# Designing a minibinder against an HD domain-containing protein

The surface this binder covers is mostly helical, with a cluster of charged side chains at one edge, tyrosines nearby, and a stretch of leucines, isoleucines and small residues. It belongs to an HD domain-containing protein from Bacillota. The binder has 67 residues and meets the target mainly with its first two helices.

Target sequence: MDRLELIREKVDQEINKLQKEETRKFAYIHTYGVAQAAALLATIRKADVELACIAAMLHDIALYTENCPHAVHAKRSSEYAEKLLNETKAFTEEEVQIIRNVIAVHSDKMSRHDGTISEILKDADVLQHYLYNVNIKLSEKDNYRLFYLLEALEKIQNQK

Starting binder: SPPEPAEKLFRAMIDLREQGEASPRSLEIFGRDFARFLRRQAPASKERSLDREAERAERQVRRVLRR

A model of the two together, with the target as the first chain:
Amino acid sequence: MDRLELIREKVDQEINKLQKEETRKFAYIHTYGVAQAAALLATIRKADVELACIAAMLHDIALYTENCPHAVHAKRSSEYAEKLLNETKAFTEEEVQIIRNVIAVHSDKMSRHDGTISEILKDADVLQHYLYNVNIKLSEKDNYRLFYLLEALEKIQNQK
Amino acid sequence: SPPEPAEKLFRAMIDLREQGEASPRSLEIFGRDFARFLRRQAPASKERSLDREAERAERQVRRVLRR
């Protein structure tokens, strides 16, 4: 059973329930774009690519399922993720706690050392915002992350 | 053609696989994300083109994984 496909199907179903087309488009672009960046970063950093992508797929889910305030969206999304992962019965308790904890702190870009997968998700979120929205105004901490992220992409292209 | 940011990241994953820095599973995970992303983004007028791009990406992933 492909656990990531299970999560993708559930997330797609929740996004499809959104009434406004523009909100659905944003949710798909952001969710999948962060998952793309997370897969790349997890690969570079030799971390668990599957768990990083699952966390990315779920990281903003509360914005779509309950229209929660942005200030609490990371916490609410982590709570949703724990419930969903347990309902699938496809994850260990350790895996559920890793994903929940990663999502819970993902909006705190000022903290630097919350573990490998946590930093991957924070970086993926910043990179997706930059790549898909040229007019986005980033905080100082987001700009610092962006600098080394763009450097990493350039290094891959300059293979030797 | 795919949105430029997604194509850039897809190219990076292919490069990493060809450099021996990505597992077959990592490329498979990315490839499925990319193909689903393309198929869900198309406005009706572009849906056929992006579906072809998703199929092309899927074929490229299969080719790279065979090496």

At the start, the binder's first helix lies along target L40, T43, L131, Y132 and I156. Its second helix runs past target I29, Y32 and Q36 and the charged residues near the N-terminus.

All structures here are generated by a model, and binding effects are predicted from those interfaces rather than measured. Each mutant is built on and compared with the baseline, the best design so far. Substitutions always refer to the binder.

## 1. F30D + D33K

F30D + D33K is predicted to be severely damaging. In the baseline's second helix, F30 rests against target Q36, while D33 hydrogen-bonds to that glutamine and touches target Y32. The mutant cannot be placed reliably, so its contacts are unknown. Putting a charge in place of a ring and reversing a neighboring charge could each be costly.

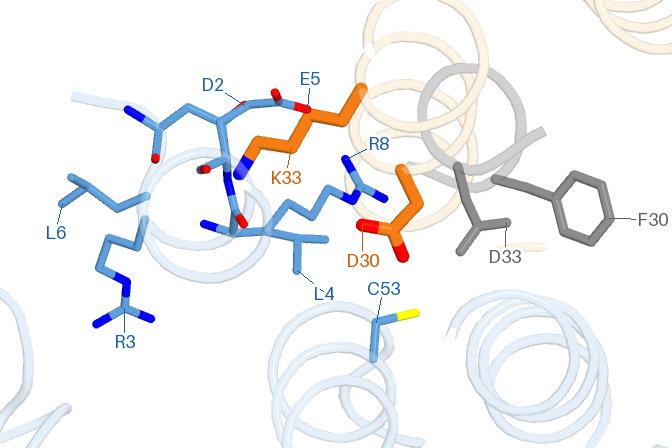
F30D + D33K, laid onto the earlier pose near target L4, E5, R8 and C53, with old side chains gray, new ones orange and target residues blue. Throughout, dashed lines are the polar contacts of just the one model drawn; the text goes by what most predictions agree on, which may be fewer bonds.

## 2. L16E + R40K

With L16E + R40K, computed binding goes down sharply. Binder L16, in the first helix, sits against target T43 and I156, and binder R40 forms a salt bridge with target D12. No dependable pose emerges for the mutant. Lysine keeps the positive charge, whereas glutamate brings charge to a largely nonpolar spot, making L16E the likelier cause.

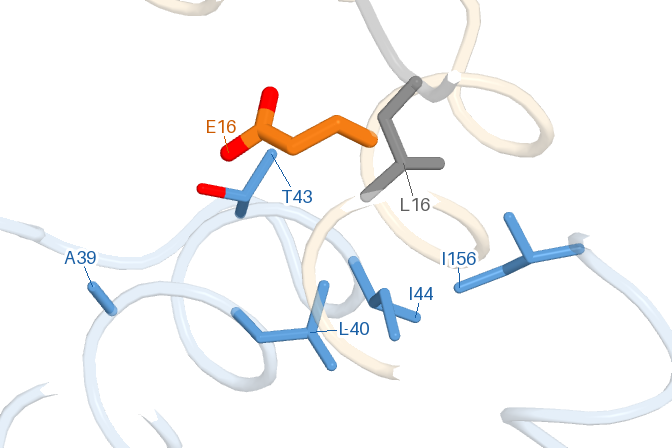
L16E, laid onto the earlier pose beside target L40, T43, I44 and I156.

## 3. E21R + F37I

E21R + F37I comes out behind in the prediction. In the loop between the binder's helices, position 21 trades a salt bridge with target K46 for a hydrogen bond to target Q159. In the second helix, F37 lies against target I29 and Y32; isoleucine keeps Y32 and reaches target Q36 but loses I29. Either the lost charge pair or the missing ring may be responsible.

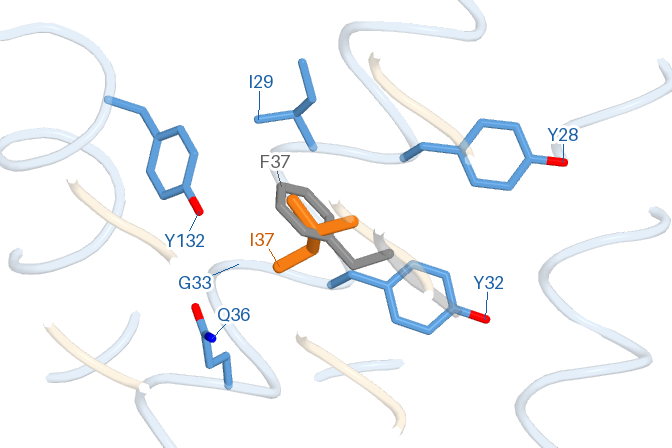
F37I among target Y28, I29, Y32 and Q36.

## 4. R25D + R36E

R25D + R36E is predicted to bind far worse. Both arginines reach from the second helix to acidic partners: R25 to target D2 and E50, and R36 to target E5, E9 and D12. The mutant has no trustworthy placement. Turning these attractions into repulsions is a natural explanation.

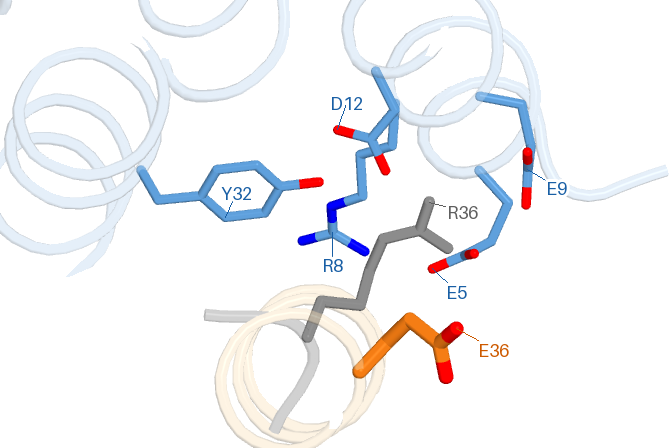
R36E, laid onto the earlier pose near target E5, R8, E9, D12 and Y32.

## 5. S26K + F37S

Predicted binding is greatly reduced by S26K + F37S. Binder S26 only grazes target T43 and V49, and a long lysine may not fit there. Serine at 37 is probably too small to cover target I29 and Y32 as phenylalanine does. The model settles on no clear arrangement, so both explanations remain guesses.

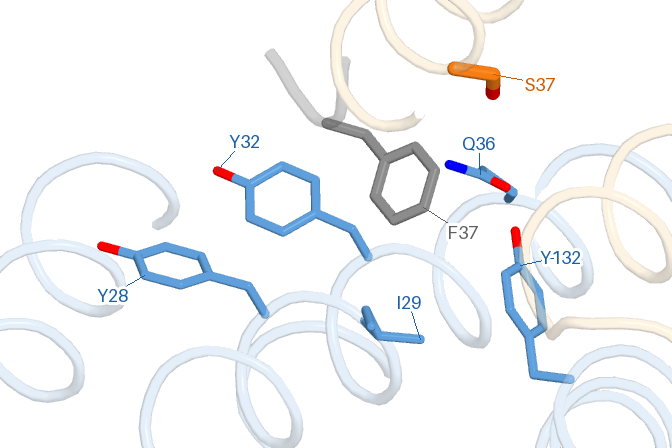
F37S, laid onto the earlier pose near target I29, Y32 and Q36.

## 6. R25N + F37W

R25N + F37W falls far behind in the prediction. Neither new side chain holds a consistent contact, so the salt bridges from position 25 to target D2 and E50 disappear, as does the packing of 37 against target I29 and Y32. The first helix's contacts also rearrange. Asparagine lacks arginine's charge and reach, and tryptophan may be too bulky despite being aromatic.

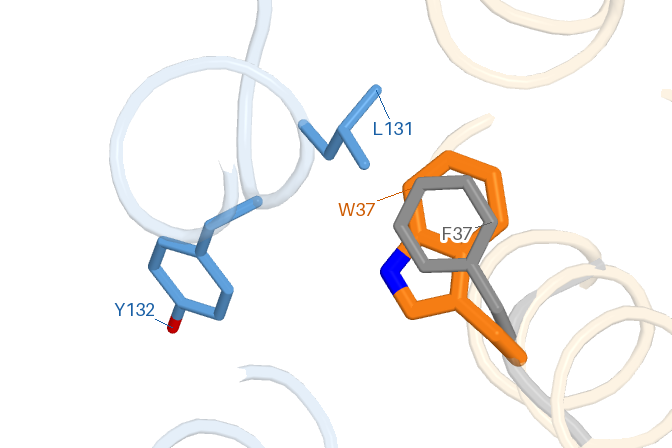
F37W with target L131 and Y132, the old binder laid onto the new pose.

## 7. Q19A + R40A

Q19A + R40A is predicted to be tolerated, with little change, and the baseline stays. Binder Q19, in the first helix, gives up its hydrogen bond to the backbone of target I156. Position 40 loses its salt bridge with target D12, although alanine touches target Y28 and I29. These polar contacts appear dispensable, or are offset by new packing such as binder L9 and F30 against target L40.

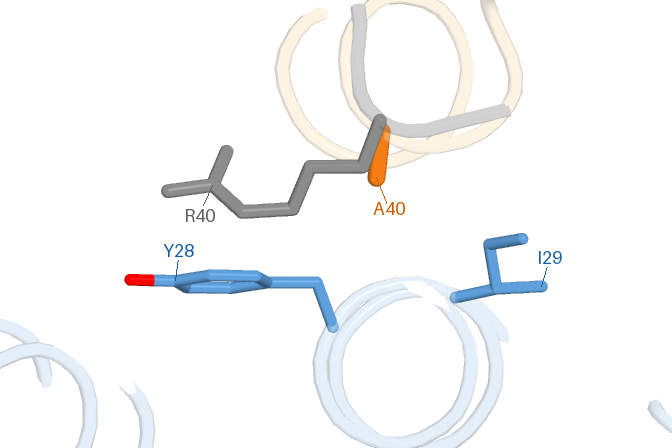
R40A beside target Y28 and I29, the old binder laid onto the new pose.

## 8. F34Y + Q41V

F34Y + Q41V is predicted to be advantageous and becomes the baseline. Both positions lie in the second helix. Tyrosine at 34 only brushes target Q36, as phenylalanine does, and valine at 41 retains glutamine's contact with target I29. A nonpolar valine may suit that isoleucine better, but the contacts hardly change and do not explain the gain.

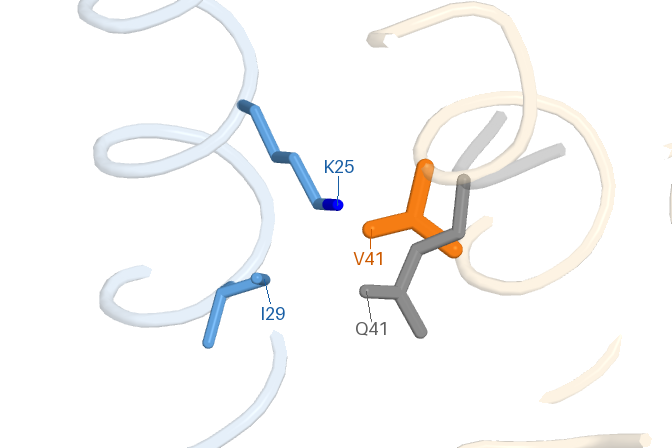
Q41V next to target K25 and I29.

## 9. D15G + D33R

Computed binding drops steeply with D15G + D33R, and the mutant's position on the target is uncertain. Glycine removes the salt bridge from binder D15 to target K160 and may loosen the first helix. Arginine replaces the small acid that hydrogen-bonds to target Q36. As with D33K, a positive charge may sit poorly near target R8, though neither substitution is tested alone.

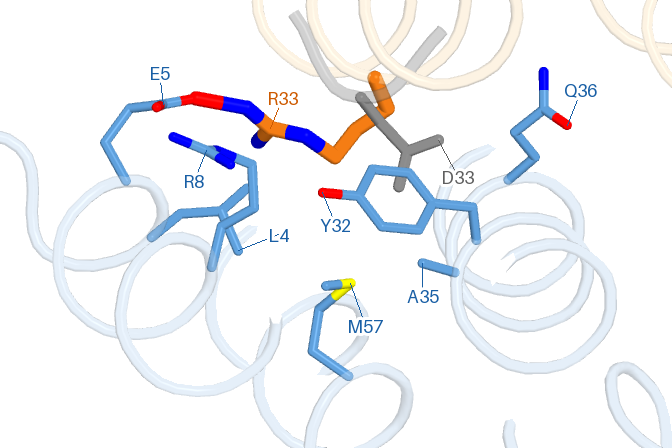
D33R near target E5, R8, Y32 and Q36.

## 10. R32N + V41A

R32N + V41A is predicted to bind worse. Position 32 makes only glancing contact with target E5 and R8 before and after. Alanine at 41 still meets target I29 and adds Y28. Elsewhere, binder R36 loses its bonds to target E9 and Y32, and binder D33 its hydrogen bond to target Q36. The cost may therefore be indirect.

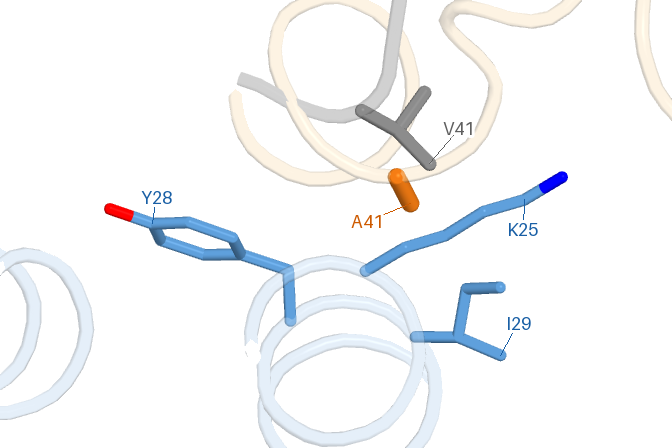
V41A beside target K25, Y28 and I29.

## 11. R32L + D33E

R32L + D33E is predicted to be highly damaging, and no convincing complex results. Leucine puts a nonpolar group where R32 skims target E5 and R8. Glutamate keeps the charge of D33 but lengthens the side chain beside target Y32 and Q36. Lysine, arginine and glutamate are all longer than aspartate, so limited room could explain the results at 33, though each comes with another substitution.

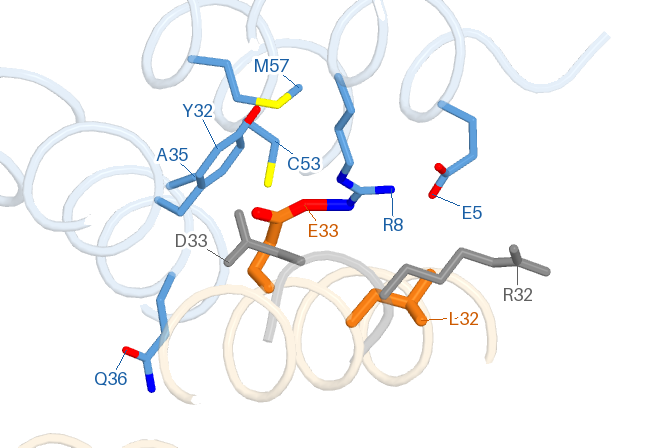
R32L + D33E near target E5, R8, Y32 and Q36.

## 12. P3E + P5F

For P3E + P5F, predicted binding is reduced. Binder P3, in the opening loop, lightly touches target Y132, while glutamate finds no lasting partner. At the start of the first helix, phenylalanine keeps the contact of P5 with target L131 but exchanges Y132 for V134. The rigid prolines may help seat this end of the binder.

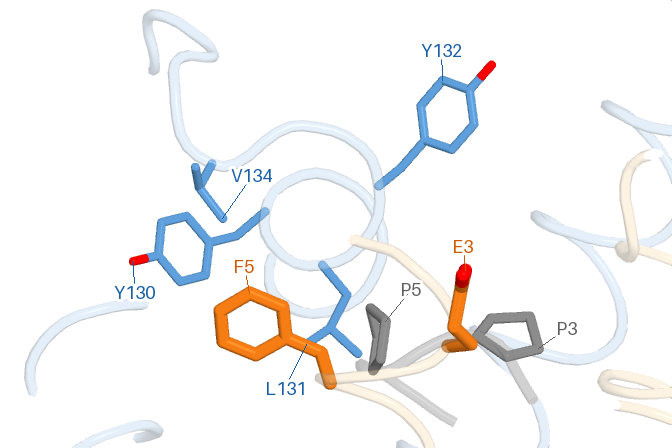
P3E + P5F near target Y130, L131, Y132 and V134.

## 13. R36N + A44G

Computed binding goes down with R36N + A44G. Asparagine at 36 still touches target Y32 but loses the hydrogen bond to it and the salt bridges to target E5, E9 and D12. Glycine removes the faint contact of A44 with target E21. Together with R36E, this suggests that the acidic patch favors a long, positive side chain.

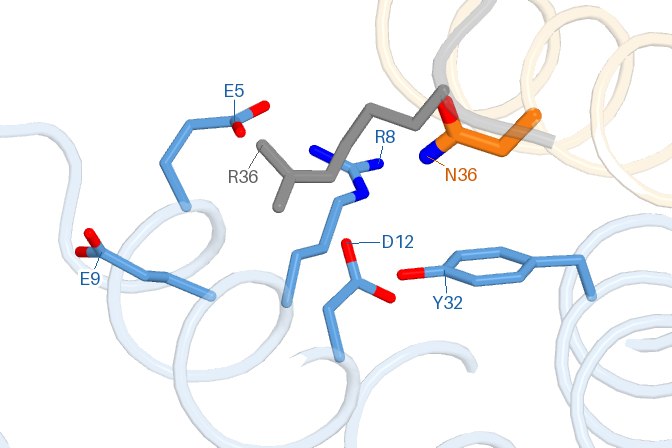
R36N facing target E5, R8, E9, D12 and Y32.

## 14. L16F + F37I

L16F + F37I is predicted to bind much worse. Phenylalanine at 16 keeps target I156 and adds I44, while isoleucine at 37 again loses target I29. The binder shifts, breaking contacts from its L9, A12 and D15 to target A37, I156 and K160, respectively. Extra bulk at 16 may displace the first helix, compounding the loss at 37.

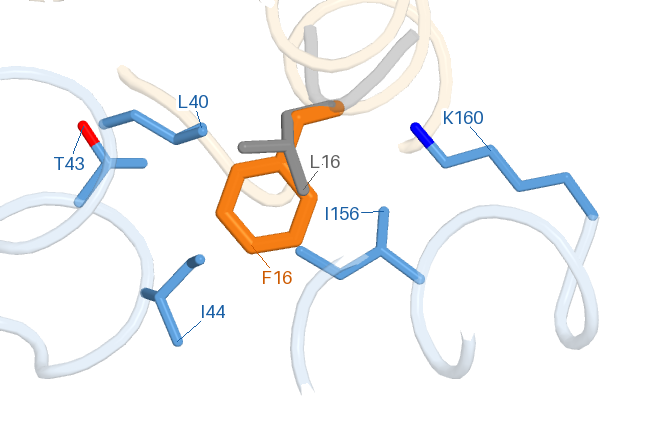
L16F among target L40, T43, I44, I156 and K160.

## 15. F37E + V41E

The prediction puts F37E + V41E far behind. Both positions leave target I29: glutamate at 37 hydrogen-bonds to target Q36 and Y132, and glutamate at 41 just reaches target K25. Binder I29 also loses its contacts with target R8, E50 and C53. The new polar bonds apparently cannot repay the lost nonpolar packing.

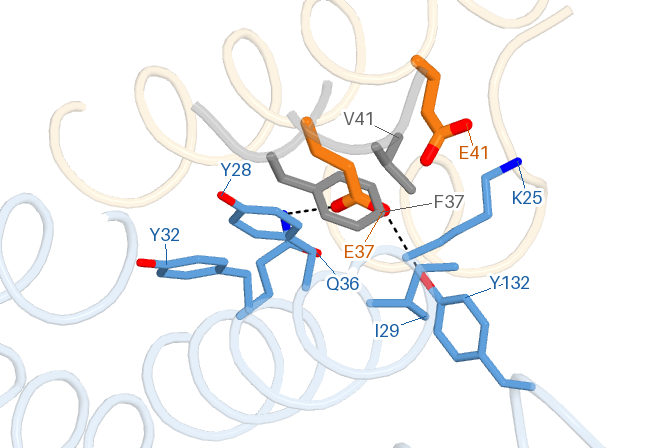
F37E + V41E near target K25, I29, Y32, Q36 and Y132.

## 16. F30Q + A44V

With F30Q + A44V, predicted binding is improved, and both substitutions are kept. Where F30 simply leans on target Q36, glutamine also hydrogen-bonds to its side chain and backbone, while binder D33 gives up its own bond to Q36. Valine at 44 turns a marginal contact into packing against target E21 and K25, and binder S26 gains a hydrogen bond to target T43. Either substitution could supply the gain. Unlike the aspartate tried at 30, glutamine is neutral and can donate hydrogen bonds.

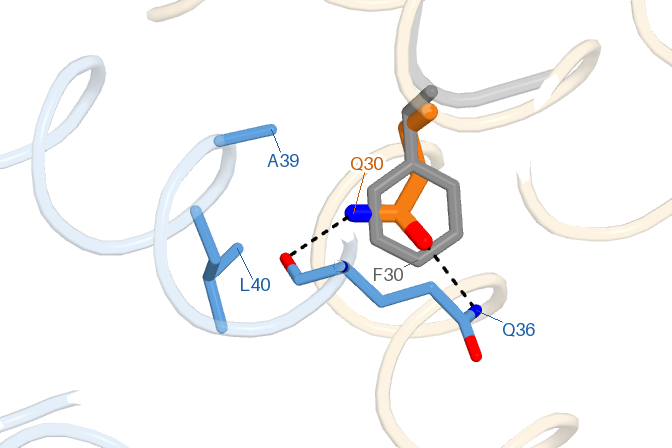
F30Q beside target Q36, A39 and L40.

## What this target wants from a binder

The best design is the last mutant, carrying F30Q + F34Y + Q41V + A44V. It is predicted to bind far better than the start, with a confidently modelled interface.

Final binder: SPPEPAEKLFRAMIDLREQGEASPRSLEIQGRDYARFLRRVAPVSKERSLDREAERAERQVRRVLRR

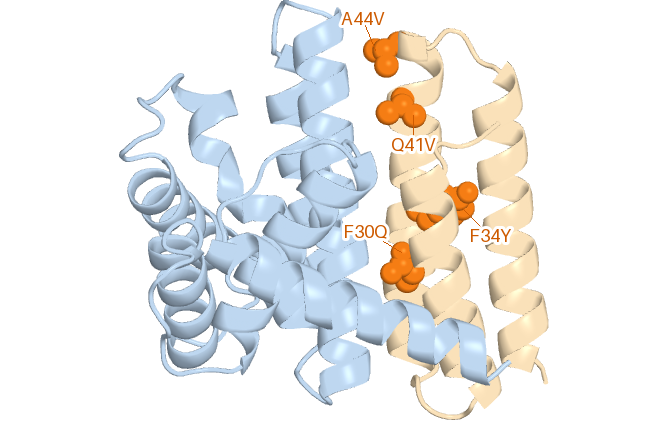
The final complex, with the target pale blue, the binder pale orange and side chains that differ from the start as orange spheres.

Since substitutions come in pairs, preferences at single positions are inferences. The predictions favor long, positive side chains at binder positions 25 and 36, facing target D2 and E50 and target E5, E9 and D12, respectively. They favor phenylalanine at 37 against target I29 and Y32, leucine at 16 against target T43 and I156, and a short aspartate at 33. Binder L9, A12, M13 and I29 supply further nonpolar packing but are never varied.

The predicted gains come with glutamine at 30 bonding to target Q36, tyrosine at 34, and valines at 41 and 44. The side chains of binder Q19 and R40 appear less important.

The predictions argue against acids at binder positions 16, 25, 30, 36, 37 and 41, longer charged residues at 33, extra bulk at 16, and any of the tested replacements for F37.